The target is a YhbY family RNA-binding protein from a Tissierellia bacterium, and the sequence shown may be one domain of a longer protein. Target sequence: MISGKDRSYLKGLAHNLQPLLHIGKNGLSESFYAEADKILDDHELVKFAILDAADLKAKPTANQVAEALEAEFIQAVGKKFVLYRRSRTLSAADRIRLP

The site combines several kinds of surface. Helices supply Glu30, Tyr33, Ala34, Asp37, Asp41, Gln64, Glu67, Ala68 and Leu69, a mostly acidic face with a greasy patch around Tyr33, Ala34, Ala68 and Leu69. Strands add Glu72 and Tyr84. Loops bring the N-terminal Met1 and Ile2, as well as Glu70 and a basic group made up of Arg85, Arg86, Arg88 and Arg95.

The binder is an antibody Fv, a heavy-chain and a light-chain variable domain, with each chain numbered sequentially from its first residue. Starting design, heavy chain then light chain: VH: EVQLQESGPSLVKPSQTLSLTCSVTGDSISSESWSWIRKFPGNKLEYMGYISYDGSTYYHPSLKSRISITRDTSKNQYYLQLNSVTTEDTATYYCASSRGAVWGAGTTVTVSS VL: DIVLTQSPATLSVTPGDSVSLSCRASQSVQALLHWYQQKSHESPRLLIKYISARESGIPSRFSGSGSGTDFTLSINSVETEDFGMYFCQQTYIKSRTFGGGTKLEIK

Structure prediction before any mutation:
């Protein structure tokens, strides 16, 4: 659980993020989940983009992925969404510090 | 790195409450979700439930009236209570990180008169 | 709830054999199917997550495949340290159910 203050802070950080992972016609595949899990460990705050070919809606997809990966849903705008998960593999100095 | 260790009684009488502690070192329990799993004498695993980093819980429906999972963030521990035990609750109990990457060594609890 | 049925219950093999262990779900678990190994006197060990992604440190002789409701763990050229129990687990719904297990034993 993150506070409303933490969520607002993370939304601010996410404003200019580039998507690190795209969801295409194969949808929420095994390769998607494996890659998303690793990317969350490497970056903590991650923007995803849903390609038109996927035929998926951003908010329901974000909630499903967040639950499966035990991540926090931060926002969904258009065909993009942002998740946060504290990394156990990053050093404390490399982790995002929440207010 | 992160280590988990179960502790509690090895013998509990029928109708009593089983209480176990999981001690977590190497990370704060507030930063992840944590599970209890048990293995019965026939090598069957049962997922009992979890406590999320925000303190919310999930309990398996077969246990929902008897189980409680709680935590004490100041001690970096989380707990299992299982009420009204019977001999069918005899098992090895494990604490684990909810994503399954880290497990305790397990503690065997026998329910017997 | 989702039932995971593993077969066979016991598989007796000689080191060097290649084997496949089956896990069938009572309903689709999408890609949220994982495999654990448990050797005697040890805690369960996560082998494979999301059907086919090997956990760090897991030998390449272990592989996973499948989709929907039918999943397979394959062990190419079984080694003596591979004997023990193997469990599938779904995390599609919160019950996070385990299969009944397959015991891999020496013939």
């Amino acid at each position: 659980m993150i506070s409303g203050k933490d969520r607002s802070y993370l939304k601010g950080l996410a404003h200019n993020l580039q998507p690190l992972l795209h969801i295409g016609k194969n949808g929420l595949s095994e390769s998607f989940y494996a890659e998303a899990d690793k990317i969350l460990d490497d970056h903590e705050l991650v923007k995803f983009a849903i390609l038109d070919a996927a035929d998926l809606k951003a908010k329901p997809t974000a909630n499903q992925v967040a639950e499966a990966l035990e991540a926090e849903f931060i926002q969904a705008v258009g065909k993009k969404f942002v998740l946060y998960r504290r990394s156990r593999t990053l050093s404390a100095a490399d982790r995002i510090r929440l207010p | 790195e992160v280590q988990l260790q179960e502790s509690g009684p090895s013998l509990v009488k029928p109708s009593q409450t089983l209480s176990l502690t999981c001690s977590v070192t190497g990370d704060s329990i507030s930063s992840e979700s944590w599970s209890w799993i048990r293995k019965f004498p026939g090598n069957k695993l049962e997922y009992m439930g979890y406590i999320s980093y925000d303190g919310s819980t999930y309990y398996h429906p077969s246990l929902k009236s008897r189980i409680s999972i709680t935590r004490d963030t100041s001690k970096n521990q989380y707990y299992l209570q299982l009420n009204s035990v019977t001999t069918e609750d005899t098992a090895t109990y494990y604490c684990a990180s909810s994503r399954g990457a880290v497990w305790g060594a397990g503690t065997t609890v026998t329910v017997s008169s | 709830d989702i039932v995971l049925t593993q077969s066979p219950a016991t598989l007796s093999v000689t080191p060097g054999d290649s084997v496949s262990l089956s896990c069938r779900a009572s309903q689709s678990v999408q890609a949220l199917l994982h495999w654990y190994q448990q050797k005697s006197h040890e805690s369960p060990r996560l082998l494979i997550k999301y059907i086919s992604a090997r956990e760090s440190g897991i030998p390449s002789r272990f592989s996973g495949s499948g989709s929907g409701t039918d999943f397979t763990l394959s062990i190419n050229s079984v080694e003596t340290e591979d004997f023990g129990m193997y469990f599938c687990q779904q995390t599609y719904i919160k019950s996070r159910t385990f299969g009944g297990g397959t015991k891999l034993e020496i013939k």

Everything that follows, structures and outcomes alike, is computed from a model's own view of the interface; nothing here is measured, and whether any of these designs binds is unknown. In the starting model, the heavy chain mainly faces the N-terminus and the arginines, while the light chain lies on the helices. This design is the first current lead, and each variant is compared with the lead of its moment.

The first variant carries the light-chain edit S52Y. Ser52 lies in CDR-L2, where it hydrogen-bonds to target Glu30. Given S52Y, the variant is expected to fall short of the current lead in binding the target, so Ser52 stays. The modelled Tyr52 packs against Glu30, Ser31 and Ala34 but no longer makes the hydrogen bond. The likely reason is that the extra aromatic contact does not repay the lost polar one.

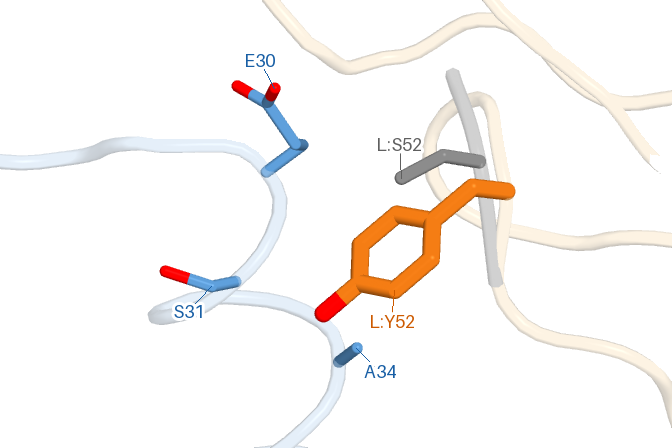
Light-chain S52Y near target Glu30, Ser31 and Ala34, with the old side chain in gray, the new one in orange and the target's residues in blue. Each close-up shows one of several predicted models, with close polar atoms joined by dashes; the description keeps to bonds found in a majority of the models.

The next variant changes the neighboring CDR-L2 residue, with light-chain I51Y. Ile51 rests its hydrophobic side chain against Glu30. For this binder, I51Y is predicted to hinder binding, and by a large margin; Ile51 is kept. The model gives no trustworthy placement for the variant, so there are no new contacts to read. Tyrosine is larger and more polar than isoleucine, and the position may not accommodate that change.

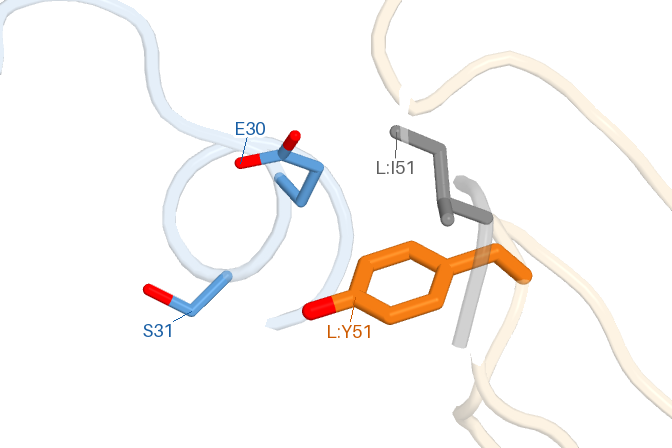
Light-chain I51Y beside target Glu30 and Ser31.

Two heavy-chain edits come together in the following variant, S31I/Y53F. Ser31, in CDR-H1, packs against target Arg86 and hydrogen-bonds to it. Tyr53, in CDR-H2, packs against Met1 and Glu72 and also hydrogen-bonds to Glu72. Against the current lead, the S31I/Y53F variant is predicted to win on affinity, and both edits are carried forward. Ile31 still packs on Arg86, and Phe53 keeps its packing on Met1 and Glu72, though both hydrogen bonds are gone. Elsewhere, light-chain Tyr50 gains a hydrogen bond to Asp37. Greater hydrophobicity at the two positions may outweigh the lost polar contacts, but this pair cannot show how much each edit contributes.

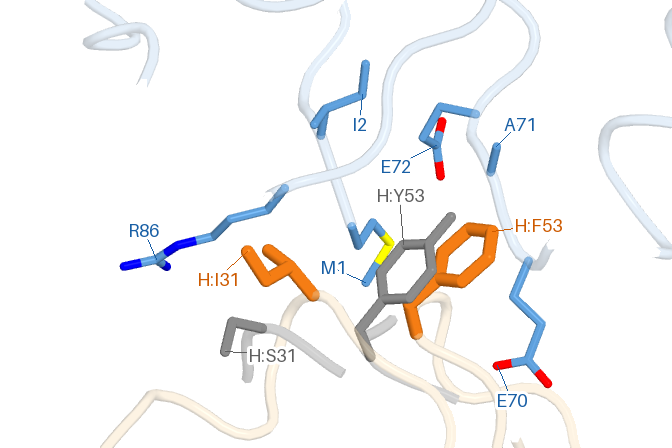
Heavy-chain S31I and Y53F near target Met1, Ile2, Glu70, Ala71, Glu72 and Arg86.

The next variant joins heavy-chain F53V to light-chain Y50D. Phe53 packs on Met1 and Glu72. Tyr50, in CDR-L2, packs on Tyr33, Ala34, Asp37 and Leu69 and hydrogen-bonds to Asp37. Binding-wise, the F53V/Y50D variant is predicted to be severely impaired, and neither edit is kept. No reliable pose is available for it. One plausible contributor is charge, since an aspartate at position 50 would replace a broad aromatic surface with a negative group near the target's own Asp37. The pairing leaves the effect of F53V unresolved.

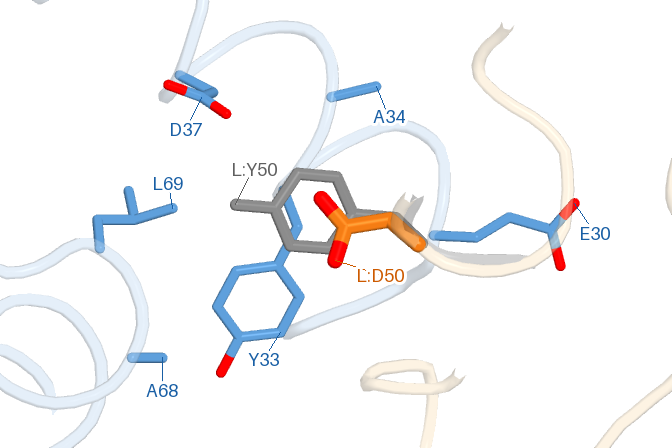
Light-chain Y50D laid onto the earlier design's pose, with target Glu30, Tyr33, Ala34, Asp37, Ala68 and Leu69.

Light-chain Y50G tests that CDR-L2 position by itself. The residue being replaced is the same Tyr50, with its packing on Tyr33, Ala34, Asp37 and Leu69 and its hydrogen bond to Asp37. Given Y50G, the variant is expected to fall far short of the current lead in binding the target, and Tyr50 remains. Again the model offers no dependable arrangement. Glycine has no side chain with which to replace either the packing or the hydrogen bond, which probably accounts for much of the predicted loss.

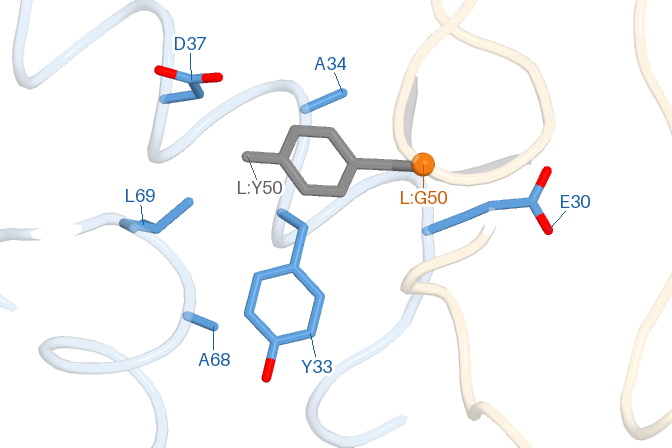
Light-chain Y50G laid onto the earlier design's pose, with target Glu30, Tyr33, Ala34, Asp37, Ala68 and Leu69.

Heavy-chain D54T returns to CDR-H2. Asp54 packs on Met1 at the target's N-terminus. For this binder, D54T is predicted to help binding, and the edit joins the current lead. The side chain of Thr54 hydrogen-bonds to the backbone of Met1 and packs on Met1, Ile2 and Glu72. Nearby, the backbone of heavy-chain Ser30 now hydrogen-bonds to Arg86, and Phe53 reaches Tyr84 and Arg85. A neutral side chain probably suits a spot beside the acidic Glu72 better than a negatively charged one.

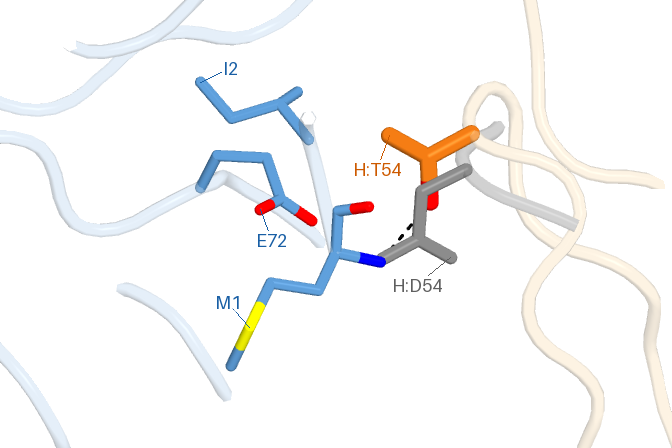
Heavy-chain D54T near target Met1, Ile2 and Glu72, with the old binder laid onto the new pose.

The light-chain edit K49S falls in the framework, just before CDR-L2. Lys49 forms a salt bridge with target Asp37. Against the current lead, the K49S variant is predicted to lose on affinity, so the lysine stays. Ser49 makes no lasting contact with the target. The heavy chain shifts too: Arg99 packs on Arg88, while the Ser30 backbone hydrogen bond to Arg86, the packing of Ile31 on Arg88 and that of Phe53 on Tyr84 all disappear. The simplest inference is that a short, uncharged serine cannot replace lysine's attraction to Asp37.

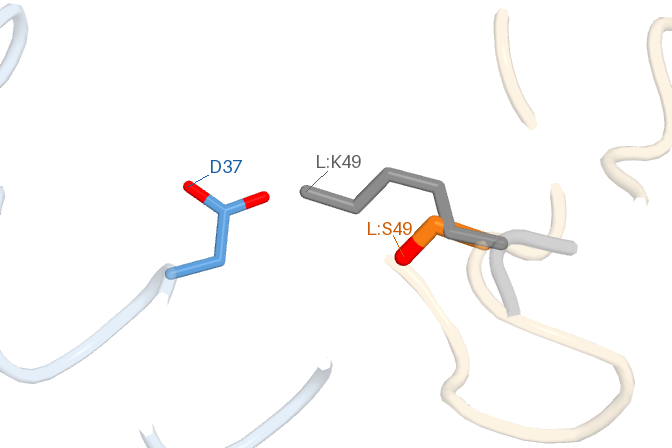
Light-chain K49S near target Asp37.

Heavy-chain S98E and light-chain L32F are made together next. Ser98, in CDR-H3, hydrogen-bonds to target Glu70. Leu32, in CDR-L1, packs on Tyr33 and Ala68. Binding-wise, the S98E/L32F variant is predicted to be greatly impaired, and both original residues are retained. The modelled complex is too uncertain to supply contacts. Glutamate at position 98 would bring negative charge toward the already negative Glu70, a likely source of repulsion, but the larger aromatic ring at position 32 could also contribute, and the two effects cannot be separated.

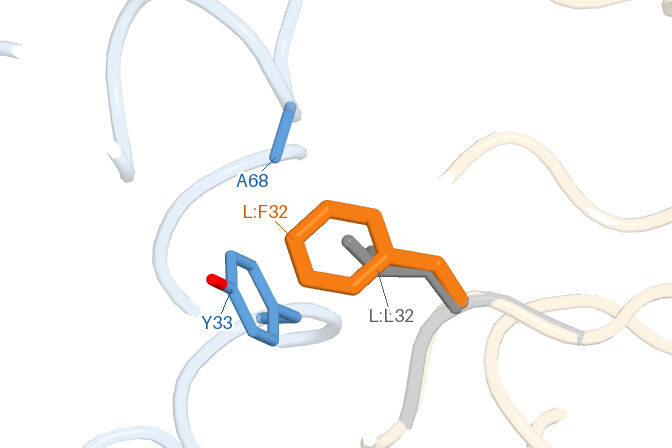
Light-chain L32F laid onto the earlier design's pose, with target Tyr33 and Ala68.

Heavy-chain I31S restores the starting residue at one of the two positions changed earlier as a pair. In the current lead, Ile31 packs on Arg88 and Arg95. Given I31S, the variant is expected to fall short of the current lead in binding the target, and Ile31 stays. Ser31 gives up that packing and hydrogen-bonds to Arg95 instead. The comparison favors isoleucine here in its own right, perhaps because its hydrophobic contact with the arginine side chains is worth more than one polar contact.

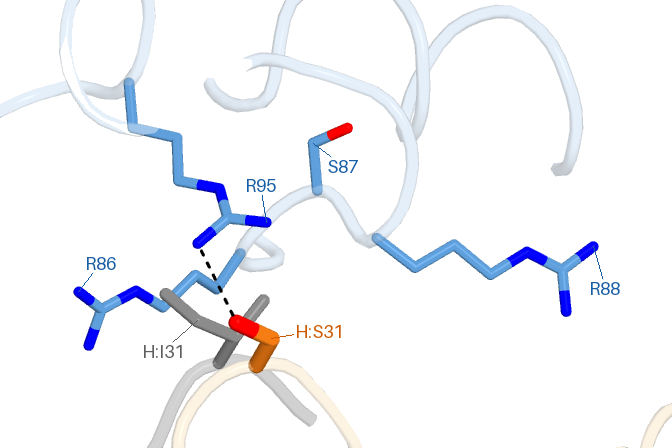
Heavy-chain I31S near target Arg86, Ser87, Arg88 and Arg95.

Two residues along CDR-H1, the next variant makes heavy-chain S33G. Ser33 has only marginal contact with target Glu70. For this binder, S33G is predicted to help binding, and Gly33 enters the current lead. The new residue touches Glu70 no more than the old one did, and a salt bridge between light-chain Lys94 and Glu67 is lost. The contacts therefore do not explain the predicted gain.

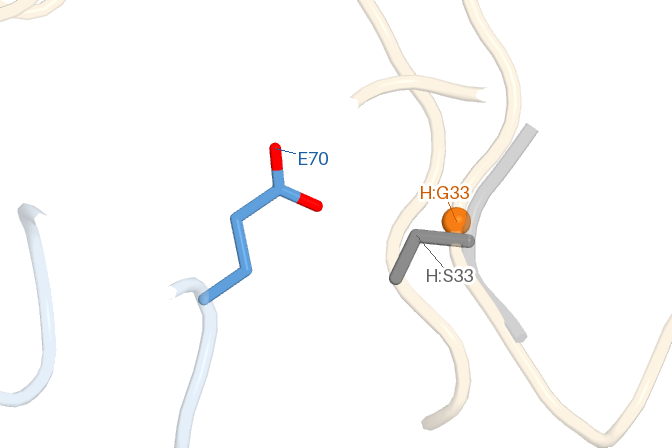
Heavy-chain S33G near target Glu70.

Heavy-chain R99T alters CDR-H3. Arg99 forms a salt bridge with target Asp41 and packs on Glu70 and Arg85, although its positive charge also sits close to that of Arg85. Against the current lead, the R99T variant is predicted to lose heavily on affinity, and Arg99 is retained. Thr99 packs on Arg88 instead, while heavy-chain Val2 and Ile31 lose their own packing on that arginine. Losing the positive charge that pairs with Asp41 is the likely main cost, evidently greater than any relief from the nearby Arg85.

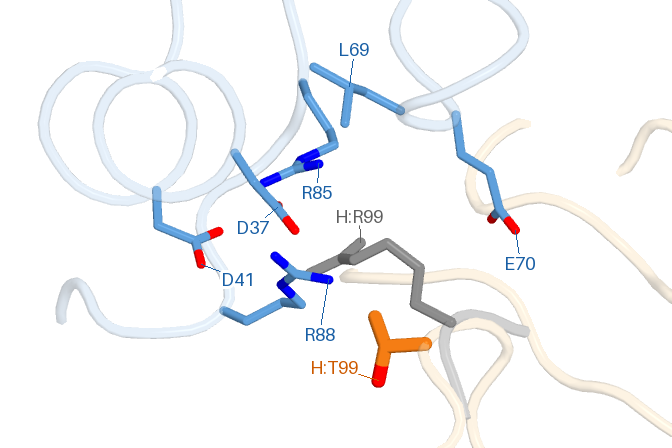
Heavy-chain R99T near target Asp37, Asp41, Leu69, Glu70, Arg85 and Arg88.

Heavy-chain S98H and light-chain Y50F form the next pair. Ser98 hydrogen-bonds to Glu70. Tyr50 packs on Glu30, Tyr33, Ala34, Asp37 and Leu69 and hydrogen-bonds to Asp37. Binding-wise, the S98H/Y50F variant is predicted to be impaired, and neither edit is adopted. His98 packs on Glu70 without the hydrogen bond, though the backbone of Gly33 now makes one to the same residue. Phe50 keeps most of the packing but loses contact with Glu30 and the hydrogen bond to Asp37. Also missing are the light-chain Arg96 salt bridge with Glu70, the packing of Phe53 on Arg85 and that of Thr54 on Glu72. Lost polar contacts are a reasonable explanation, but the blame cannot be divided between the edits.

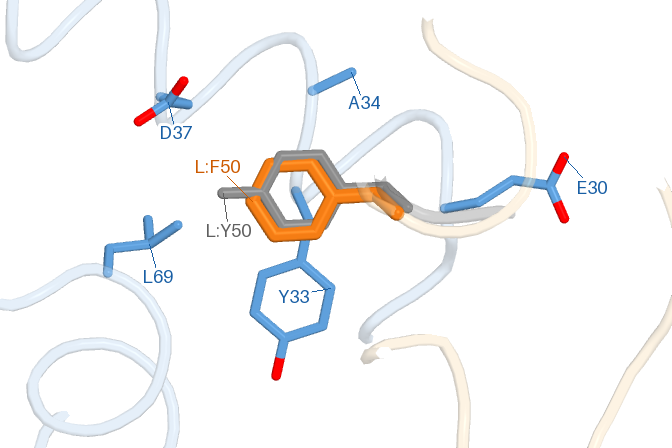
Light-chain Y50F near target Glu30, Tyr33, Ala34, Asp37 and Leu69.

Heavy-chain A101I enlarges a small CDR-H3 residue. Ala101 makes only glancing contact with target Arg88. Given A101I, the variant is expected to roughly equal the current lead in binding the target, and the lead keeps its alanine. Ile101 packs on Arg88, and light-chain Lys94 regains its salt bridge with Glu67. Against that, Val2 loses its packing on Arg88, and Arg99 comes near this second like-charged arginine. These gains and losses may simply offset one another.

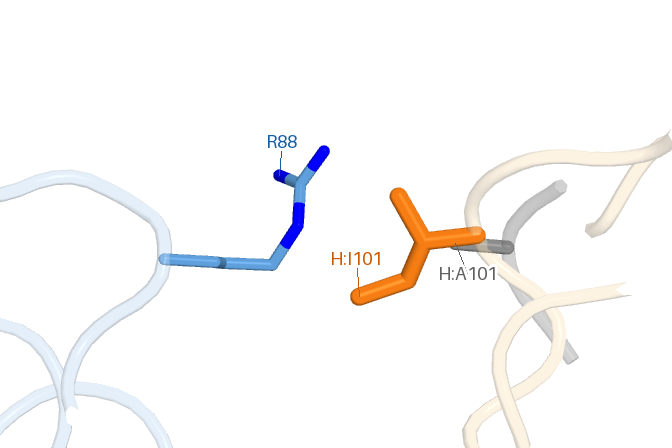
Heavy-chain A101I near target Arg88.

Heavy-chain R99V puts a hydrophobic residue where R99T put a small polar one. Arg99 still has its salt bridge with Asp41, its packing on Glu70 and Arg85, and its like-charged neighbor Arg85. For this binder, R99V is predicted to hinder binding strongly, and the arginine stays. Val99 packs on Arg88, and Val2 no longer does. As with threonine, the probable cause is the loss of a positive charge facing Asp41.

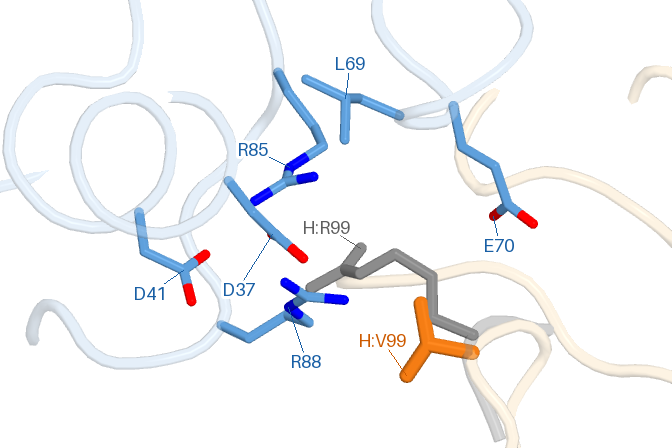
Heavy-chain R99V near target Asp37, Asp41, Leu69, Glu70, Arg85 and Arg88.

Heavy-chain D27Q removes a charge from CDR-H1. Asp27 packs on Arg88 and forms a salt bridge with target Arg95. Against the current lead, the D27Q variant is predicted to tie on affinity, or very nearly so, and Asp27 is left in place. Gln27 has only slight contact with Arg88, Val2 loses its packing there, and Arg99 moves close to that like-charged residue. Fewer favorable contacts would suggest a loss, so they do not explain the tie; the salt bridge to Arg95 may contribute little.

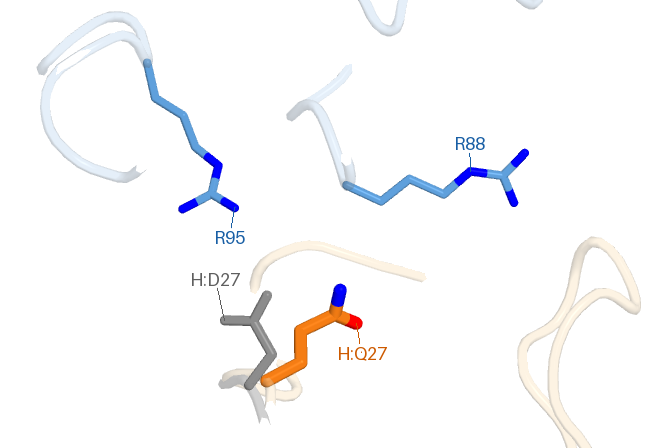
Heavy-chain D27Q near target Arg88 and Arg95.

Heavy-chain T54S makes a small change in CDR-H2. Thr54 hydrogen-bonds through its side chain to the backbone of Met1 and packs on Met1, Ile2 and Glu72. Binding-wise, the T54S variant is predicted to be about unchanged, and the lead keeps threonine. Ser54 preserves the hydrogen bond to Met1 and the packing on Met1 and Ile2, and it exchanges packing on Glu72 for a hydrogen bond to it. The two residues are both small, neutral and hydroxyl-bearing, which fits the near-equal prediction.

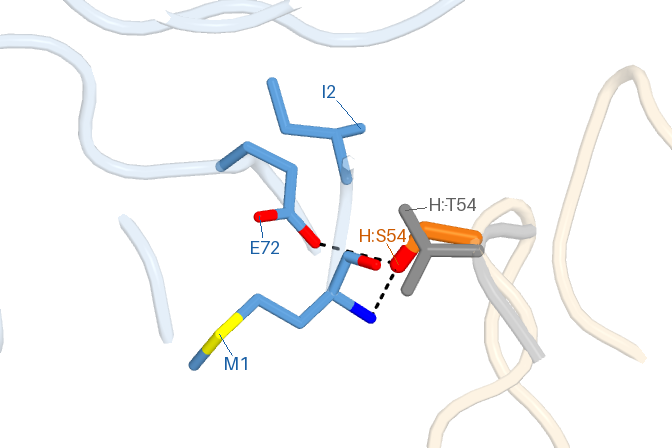
Heavy-chain T54S near target Met1, Ile2 and Glu72.

Light-chain Y50S brings a small polar residue to the center of CDR-L2. Tyr50 packs on Glu30, Tyr33, Ala34, Asp37 and Leu69 and hydrogen-bonds to Asp37. Given Y50S, the variant is expected to fall far short of the current lead in binding the target, and Tyr50 is kept. Ser50 retains only faint contact with Glu30 and Tyr33. Light-chain Arg96 now packs on Glu70, while heavy-chain Arg99 no longer does. Serine is probably too small to cover the surface that tyrosine occupies.

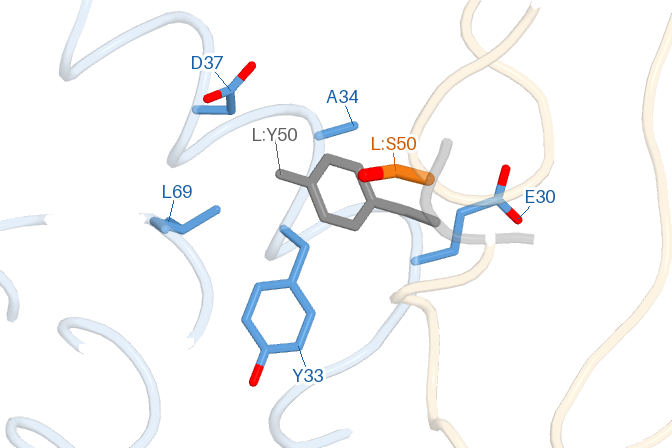
Light-chain Y50S near target Glu30, Tyr33, Ala34, Asp37 and Leu69.

The overall best design therefore carries four heavy-chain edits relative to the start, S31I, S33G, Y53F and D54T, with the light chain unchanged. It is predicted to bind far better than the starting design, and its modelled interface is confident. Final design, heavy chain then light chain: VH: EVQLQESGPSLVKPSQTLSLTCSVTGDSISIEGWSWIRKFPGNKLEYMGYISFTGSTYYHPSLKSRISITRDTSKNQYYLQLNSVTTEDTATYYCASSRGAVWGAGTTVTVSS VL: DIVLTQSPATLSVTPGDSVSLSCRASQSVQALLHWYQQKSHESPRLLIKYISARESGIPSRFSGSGSGTDFTLSINSVETEDFGMYFCQQTYIKSRTFGGGTKLEIK

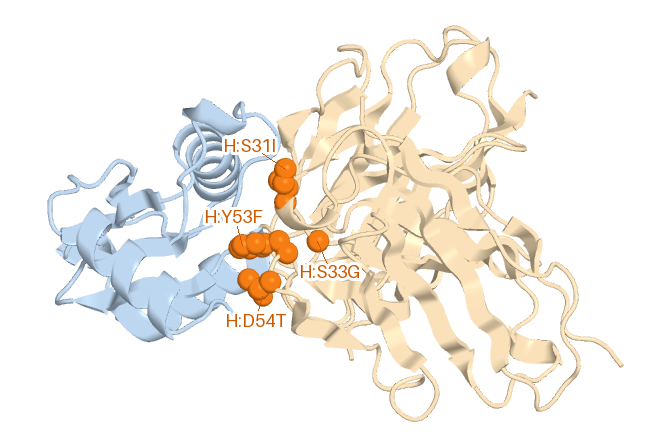
The whole final complex, with the target in pale blue, the binder in pale orange and the side chains that differ from the start as orange spheres.

Taken together, the predictions favor a binder that meets the acidic helices with well-placed positive charge and a broad aromatic residue. Heavy-chain position 99 calls for arginine, since neither threonine nor valine holds up there, and light-chain position 49 favors lysine over serine. Light-chain position 50 favors tyrosine: glycine and serine each cost a great deal alone, while aspartate and phenylalanine appear only in losing pairs and are less clearly judged. Next to it, isoleucine at 51 and serine at 52 are both preferred to tyrosine, so more aromatic surface is not automatically better.

On the heavy chain, position 31 favors isoleucine over serine against the arginine-rich loops. Position 54 favors a small, neutral hydroxyl residue, threonine or serine, near Met1 and Glu72, with threonine preferred to aspartate. Phenylalanine at 53 belongs to a successful pair, but its own share is unproven, and valine there was seen only in a losing pair. Glycine at 33 is favored for reasons the contacts do not reveal. Positions 27 and 101 tolerate the single changes tried.

The main things to avoid are giving up the positive charges that face Asp37 and Asp41 and shrinking the tyrosine at light-chain position 50. Adding negative charge near Glu70 or Asp37 also looks unwise, though that caution rests on paired edits. Serine at heavy-chain 98 and leucine at light-chain 32 are sensible to keep on the same limited evidence. Heavy-chain Glu32, which pairs with Arg88, and light-chain Arg96, which pairs with Glu70, have matching charges in the final model, but neither was varied, so their importance remains an inference.